Reshaping a minibinder for a ribonucleotide reductase activating protein

The starting design is a helical minibinder of 83 residues, modelled against the anaerobic ribonucleoside-triphosphate reductase activating protein from Saganbacteria.

Target sequence: MTNLEIRGLIETSFLDWDGKIVATIYVPRCNFRCPFCHNSGLIENPDHHEIIPLEKIEDLLLKHKDFMDGICLTGGEPTLHNKKGLLEFIKRIKNLGFLVKFDSNGTSPETLQDLIKQKLIDYIAMDIKGPLDQRYDKLSGVKTNLHKIKQSIEIIMTSGLAYEFRTTVVASLLDTGDIEDIARHIAGAEKFVLQQFVPEHTWAESLRSVKAYERSKLEEMAQVAKPYVTKTLIRGA

Starting binder: EEYIEELIKELTEEEEEIVELLQRRLKRYLEVNDDPDDPEDAMDFINDSLKEQQESGPDFPPVDFSLIIKVFKEMVKDYFDDL

Folding the sequences together gives this model.
């Protein structure tokens, strides 16, 4: 049986799931090449990162069960590991009585639907990289199948689970009009997160000199999104 | 105390939410455990966890974990001094 490949671990995170204390778990490889990505090493050189045994994660959670709420599963793209131990690992975590937050770029609506149907995840955070048209490719770094992205949005919005859609507001690539376009496309969503862009250590060197938007600019963007979604948050600013 | 309140005013909303989470979690831990050494072990775990978070990703989000540790320790110190 194939165990899920895990190449990064933050044993205790206060930042990856609001109001929860989680272990954050990073899988290697992604089908996107986002220029603003901070996990480029997990994508380009996964073998440079030590393999984390699954038992280490289980032991960590059980040792600290009175403090730990569960895991955040992220990294590269977790849905790439469907049928490579992903569901089996999540079942192990759920069987121990812990919660699972699942991060995804939304390129596999089939995997998301399967996780939802099996009641294997408790919270979904889906990245929406940019407006849902040809501008998307500039943010994802690849030619993106927008049909699948739109399917994943609908699946998440009708899932009955707690969720968020989040956009990293990359200065130089996204402006207020782009944020409004995204918000309009996800109209009716429960939660939309504007995530502050961090220029340090981005995959693309050209972004490392780009000055992030001031919080006041992100607040302006949150205001234009507000008519479309129930809750808009600014994270990281 | 007034010192603690002045420190809390230095926190951002995100930092305050983390402090509140830690307070509630420590309180719940103490309510279910009677071992006199458990509070020190819980404090060591919390301090080590905050340090790990600061070391693993200090630029995202811009959270001042050193300030969070300082505020939380002062809140806990006042609580245990009353016991």
């Amino acid at each position: 049986m194939t165990n899920l490949e895990i190449r990064g671990l933050i044993e205790t995170s206060f930042l990856d799931w609001d109001g929860k204390i989680v272990a954050t778990i990073y899988v290697p490889r992604c089908n996107f090449r986002c220029p603003f990505c901070h996990n480029s090493g997990l994508i380009e050189n996964p073998d440079h990162h030590e393999i984390i045994p699954l038992e280490k994660i289980e032991d960590l959670l059980l040792k600290h069960k009175d403090f730990m709420d569960g895991i955040c599963l992220t990294g590269g793209e977790p849905t790439l590991h469907n049928k490579k131990g992903l569901l089996e690992f999540i079942k192990r975590i759920k069987n121990l009585g812990f919660l699972v937050k699942f991060d995804s770029n939304g390129t596999s609506p089939e995997t998301l639907q399967d996780l939802i149907k099996q009641k294997l995840i408790d919270y979904i955070a889906m990245d929406i990289k940019g407006p849902l048209d040809q501008r998307y490719d500039k943010l994802s770094g690849v030619k993106t199948n927008l049909h699948k992205i739109k399917q994943s949005i609908e699946i998440i919005m009708t899932s009955g689970l707690a969720y968020e859609f989040r956009t990293t507001v990359v200065a130089s690539l996204l402006d207020t009009g782009d944020i409004e376009d995204i918000a309009r496309h996800i109209a009716g969503a429960e939660k939309f997160v504007l995530q502050q862009f961090v220029p340090e250590h981005t995959w693309a060197e050209s972004l490392r000199s780009v000055k992030a938007y001031e919080r006041s600019k992100l607040e302006e963007m949150a205001q234009v999104a507000k008519p479309y979604v129930t809750k808009t948050l600014i994270r990281g600013a | 105390e007034e010192y603690i309140e002045e420190l809390i005013k230095e926190l951002t909303e995100e930092e305050e939410e983390i402090v509140e989470l830690l307070q509630r979690r420590l309180k719940r831990y103490l309510e279910v455990n009677d071992d006199p050494d458990d509070p020190e072990d819980a404090m060591d775990f919390i301090n080590d966890s905050l340090k790990e978070q600061q070391e693993s990703g200090p630029d995202f989000p811009p959270v001042d974990f050193s300030l969070i540790i300082k505020v939380f320790k002062e809140m806990v110190k006042d609580y245990f001094d009353d016991l």

The binder's second and third helices lie across two target loops, one carrying F14 and L15, the other F67. Binder I18, L22 and L50 gather around target F14, while Y29, A42, F45 and I46 surround target F67. Binder R25 forms a salt bridge with target D69.

All structures and binding outcomes here are computed, not measured. Each trial alters the current lead, initially the starting binder, and is compared with it.

Looking at the first replacement, F45I, the predicted binding verdict is strongly unfavorable. The phenylalanine rests against target H64 and F67, and with isoleucine the model finds no reliable pose. A shorter, branched side chain probably cannot cover the same surface.

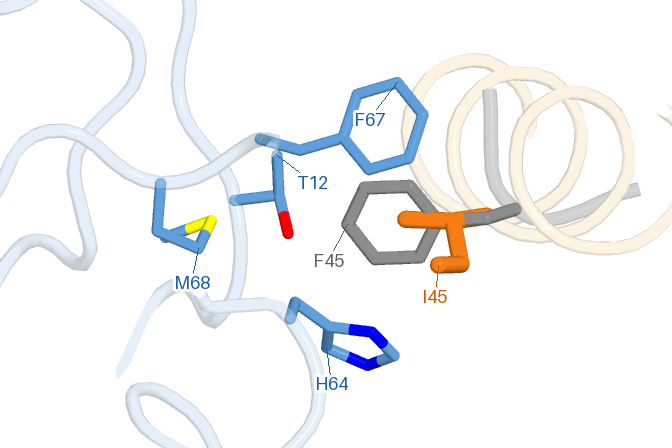
F45I near target T12, H64, F67 and M68, with the old side chain gray, the new one orange and target residues blue. Dashes in these pictures mark polar contacts in a single prediction; only those that persist from model to model count as bonds in the text.

Basically, E14K pushes predicted binding far downward. The glutamate hydrogen-bonds to the backbone of target G236, and the lysine variant has no convincing placement. Reversing the charge near target R235 may contribute.

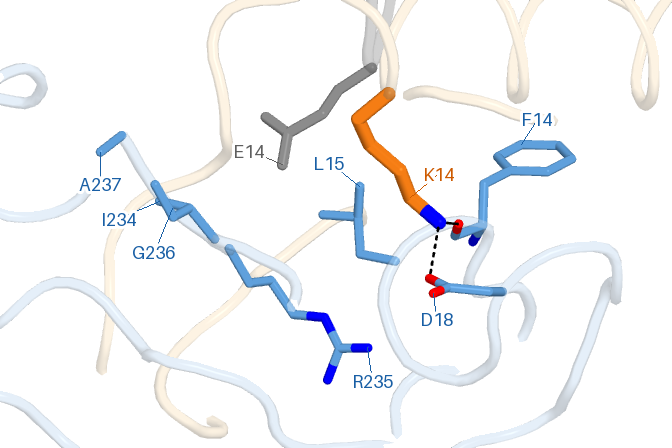
E14K near target F14, R235 and G236.

By the model's reckoning, the E14M, Y29R and L50P variant is a much weaker binder than the current lead. The original residues touch target G236, D66, F67 and F14, and the variant cannot be placed reliably. Proline inside the third helix is a natural suspect, but its effect is not isolated.

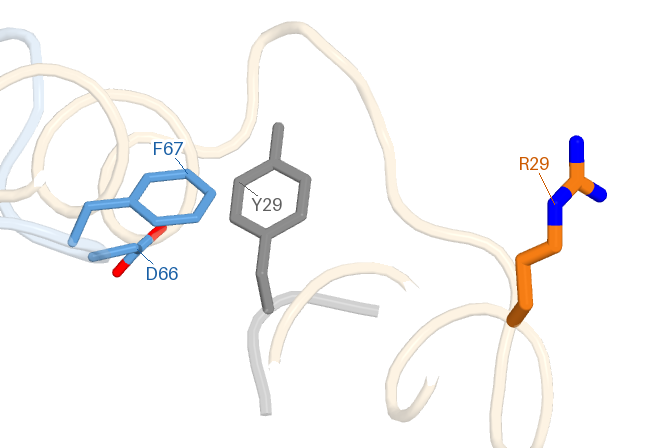
Y29R beside target D66 and F67, with the variant laid onto the earlier pose.

What happens to predicted binding with E13P, Q53N and P62D is that it goes up. Glutamine 53 bonds to target S13 and the F14 backbone, whereas the shorter asparagine bonds to the backbone of both T12 and F14, plausibly a closer fit to that loop. Binder D62 newly meets target G236 and A237, P13 makes no lasting contact, and E14 gives up its bond to target G236. The replacements share the credit and all enter the current lead.

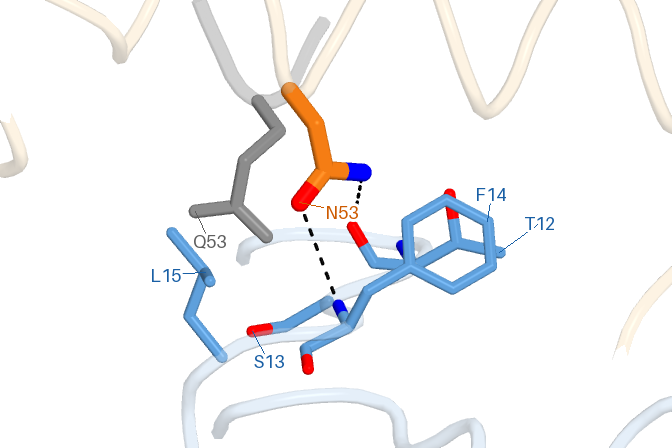
Q53N beside target T12, S13, F14 and L15.

Looking at L21S, Y29R and N53K, the computed verdict is strongly unfavorable. No dependable pose remains. The set removes a leucine lying against target K20 and I21, a ring beside target F67 and the backbone-binding asparagine, and any of these losses could matter.

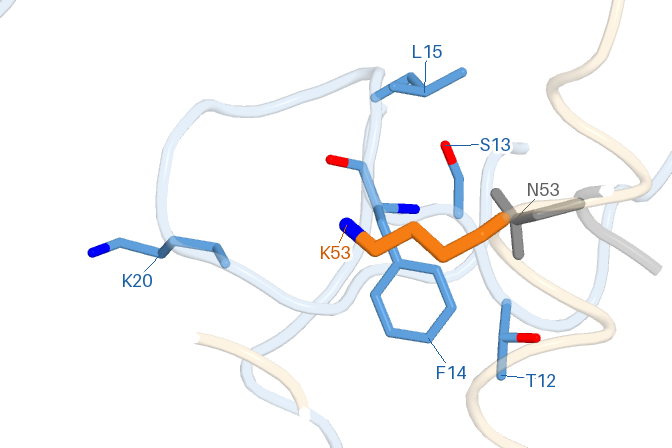
N53K near target T12, F14 and K20, with the variant laid onto the earlier pose.

Basically, Y29F pushes predicted binding upward. The ring still lies against target D66 and F67, and binder N33 gains a hydrogen bond to D66. The hydroxyl seems unnecessary here, and F29 is carried forward.

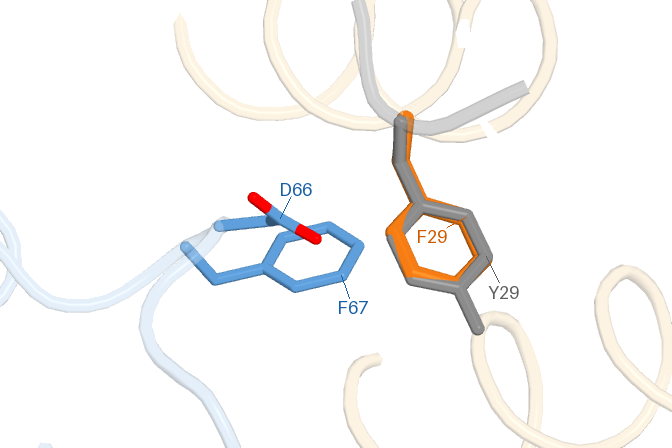
Y29F beside target D66 and F67.

By the model's reckoning, F45Y makes a much weaker binder than the current lead. Tyrosine keeps target H64 and F67 but loses T12 and M68, while binder F29 and A42 slip off target F67. In these surroundings, the added hydroxyl appears to disturb the fit.

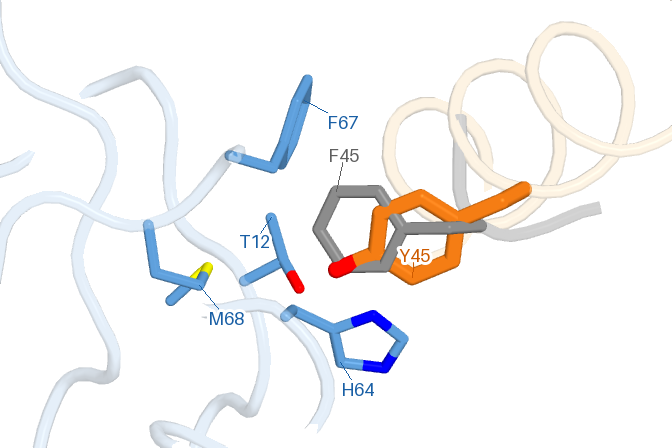
F45Y among target T12, H64, F67 and M68.

What happens with L22I, F45Y and S49A is that predicted binding rises. Y45 now hydrogen-bonds to target T12, a bond that binder S49 made before. A49 still touches target T12 and F14, and I22 keeps the leucine's contact with F14. Since F45Y alone fares badly, its companions matter, perhaps because alanine frees room and a bonding partner for the tyrosine hydroxyl. All three join the current lead.

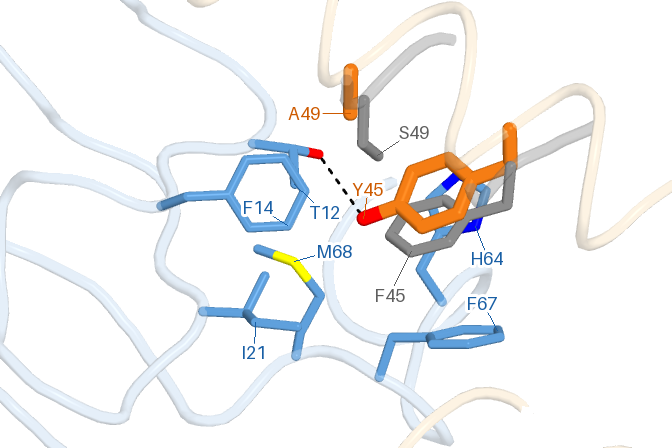
F45Y and S49A near target T12, F14, H64 and F67.

Looking at R28Y, Y45A and D62L, the modelled verdict is strongly unfavorable. The variant has no trustworthy pose. It gives up an arginine bonded to the target D66 backbone, the ring spanning target T12, H64 and F67, and an aspartate against target G236 and A237. Losing the ring echoes F45I, though the blame cannot be divided.

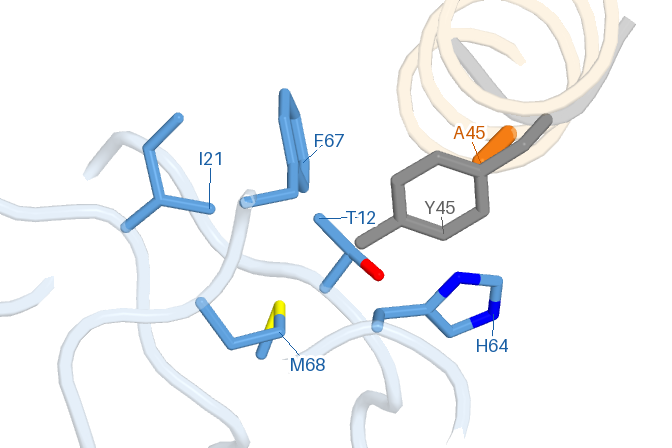
Y45A near target T12, H64 and F67.

Basically, D59P, F60G and D62T leave predicted binding about where it is. Proline trades a hydrogen bond to target H38 for contact with E200 and H201. Glycine loses the phenylalanine's hold on target L15 and R235 and only grazes V198, while threonine stays against G236 and A237. Gains and losses may cancel, and the current lead stands.

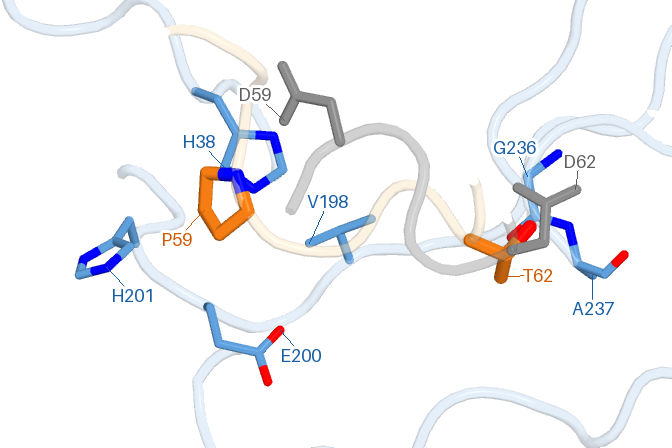
D62T and D59P near target H38, E200, H201, G236 and A237.

By the model's reckoning, G57Y makes a stronger binder than the current lead. The glycine has no lasting target contact, but tyrosine lies against target I10, L15 and D16 and hydrogen-bonds to S13 and D16. A large ring with a polar tip seems well suited to this mixed surface. Binder D62 also gains a bond to the target G236 backbone, and Y57 is kept.

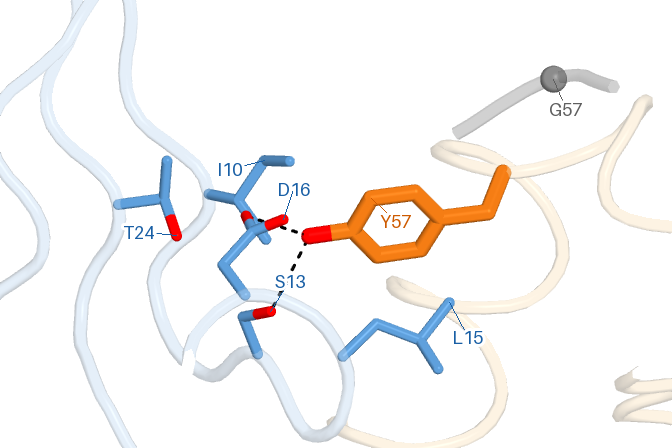
G57Y among target I10, S13, L15 and D16.

What happens to predicted binding with D59G is that it falls sharply. The aspartate now touches target V198, close to the like charge of E200. Glycine removes that likely repulsion but also the contact, and binder F60 and D62 come away from target G236. Added flexibility may loosen the loop, which would fit with rigid proline being tolerated in the earlier combination.

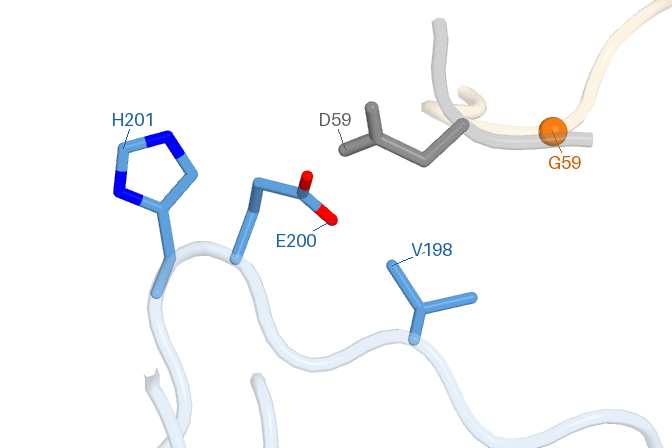
D59G near target V198, E200 and H201.

Looking at L26V, the predicted verdict is unfavorable. Leucine reaches target F67, whereas the shorter valine hardly does, and binder R25 loses its bond to the F67 backbone. The extra length seems to help enclose the ring.

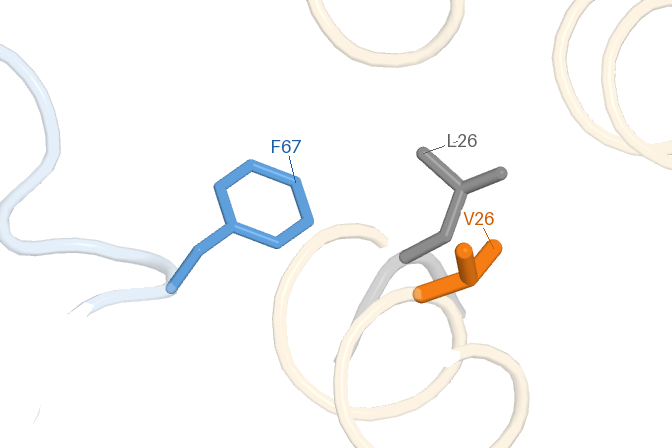
L26V beside target F67.

Basically, E15S pushes predicted binding nowhere. Neither side chain keeps up any contact with the target, and the replacement is not adopted.

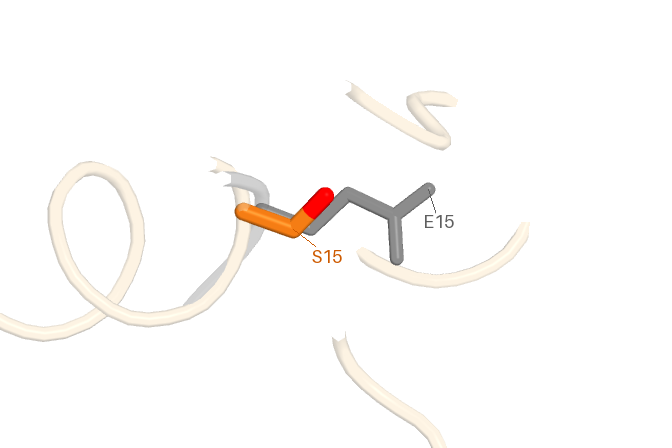
E15S, with no target residue close enough to draw.

By the model's reckoning, the L26V, A42G and P61S variant binds far more weakly than the current lead. Valine and glycine only brush target F67, which their predecessors both press against. Serine leaves the proline's place beside target G236 and A237 and just skims L15. Thinning two patches at once plausibly explains a larger loss than with L26V alone.

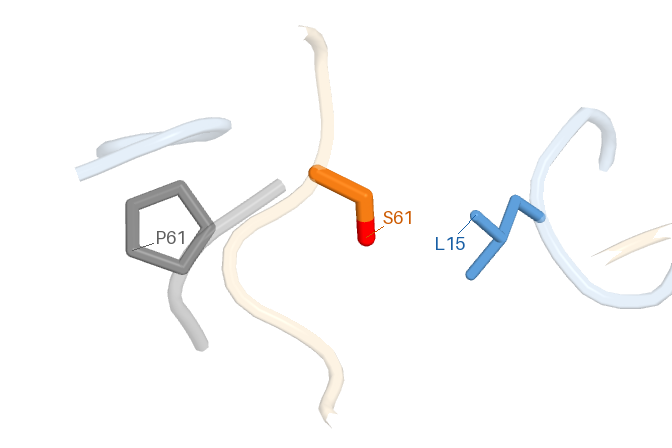
P61S near target L15, with the old binder laid onto the new pose.

What happens to predicted binding with V71A is that it goes down. Neither residue has steady contact with the target, yet binder F60 and D62 lose hold of target G236. Direct contacts do not explain this, though valine may support the binder's fold from the fourth helix.

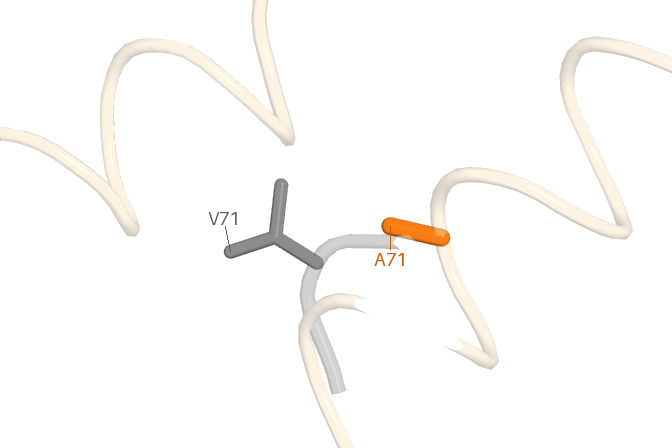
V71A, with the old binder laid onto the new pose and no target residue close enough to draw.

Looking at I4L, the computed verdict is neutral. Both side chains sit in the first helix, away from the target, and the current lead stays.

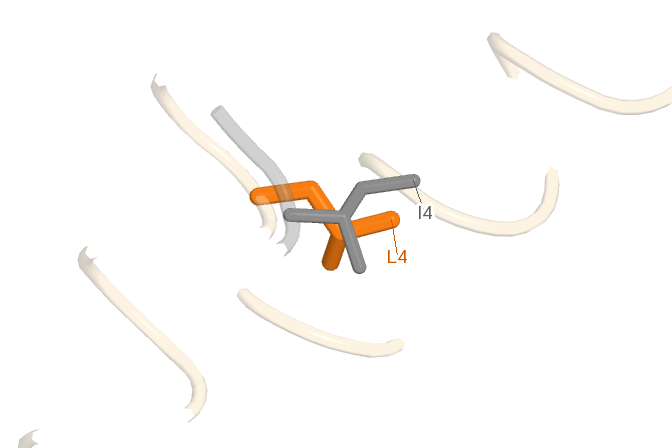
I4L, with no target residue close enough to draw.

The best design overall carries E13P, L22I, Y29F, F45Y, S49A, Q53N, G57Y and P62D. Its modelled interface is confident, and it is predicted to bind far better than the start.

Final binder: EEYIEELIKELTPEEEEIVELIQRRLKRFLEVNDDPDDPEDAMDYINDALKENQESYPDFPDVDFSLIIKVFKEMVKDYFDDL

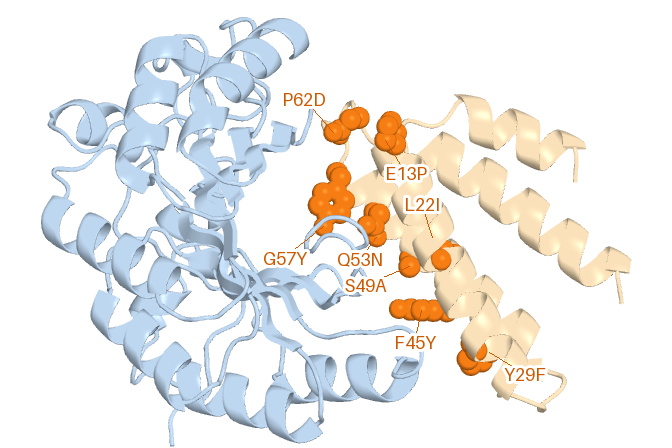
The final complex, with the target pale blue, the binder pale orange and side chains that differ from the start as orange spheres.

The predictions favor a nonpolar enclosure for target F67, built from binder L26, F29, A42, I46 and an aromatic ring at 45. Tyrosine suits 45 when accompanied by I22 and A49. Beside it, binder R25 pairs with target D69 and R28 bonds to the target D66 backbone.

Around target F14, the favored design has aliphatic side chains at binder positions 18, 22, 49 and 50, with asparagine at 53 to bond to the target backbone. Tyrosine at 57 extends the interface to target I10 and D16, and binder residues 60 to 62 rest against target G236.

The predictions argue against shrinking the side chains around target F67, introducing tyrosine at 45 on its own, placing lysine at 14 or glycine at 59, and trimming binder V71, even though it lies outside the interface.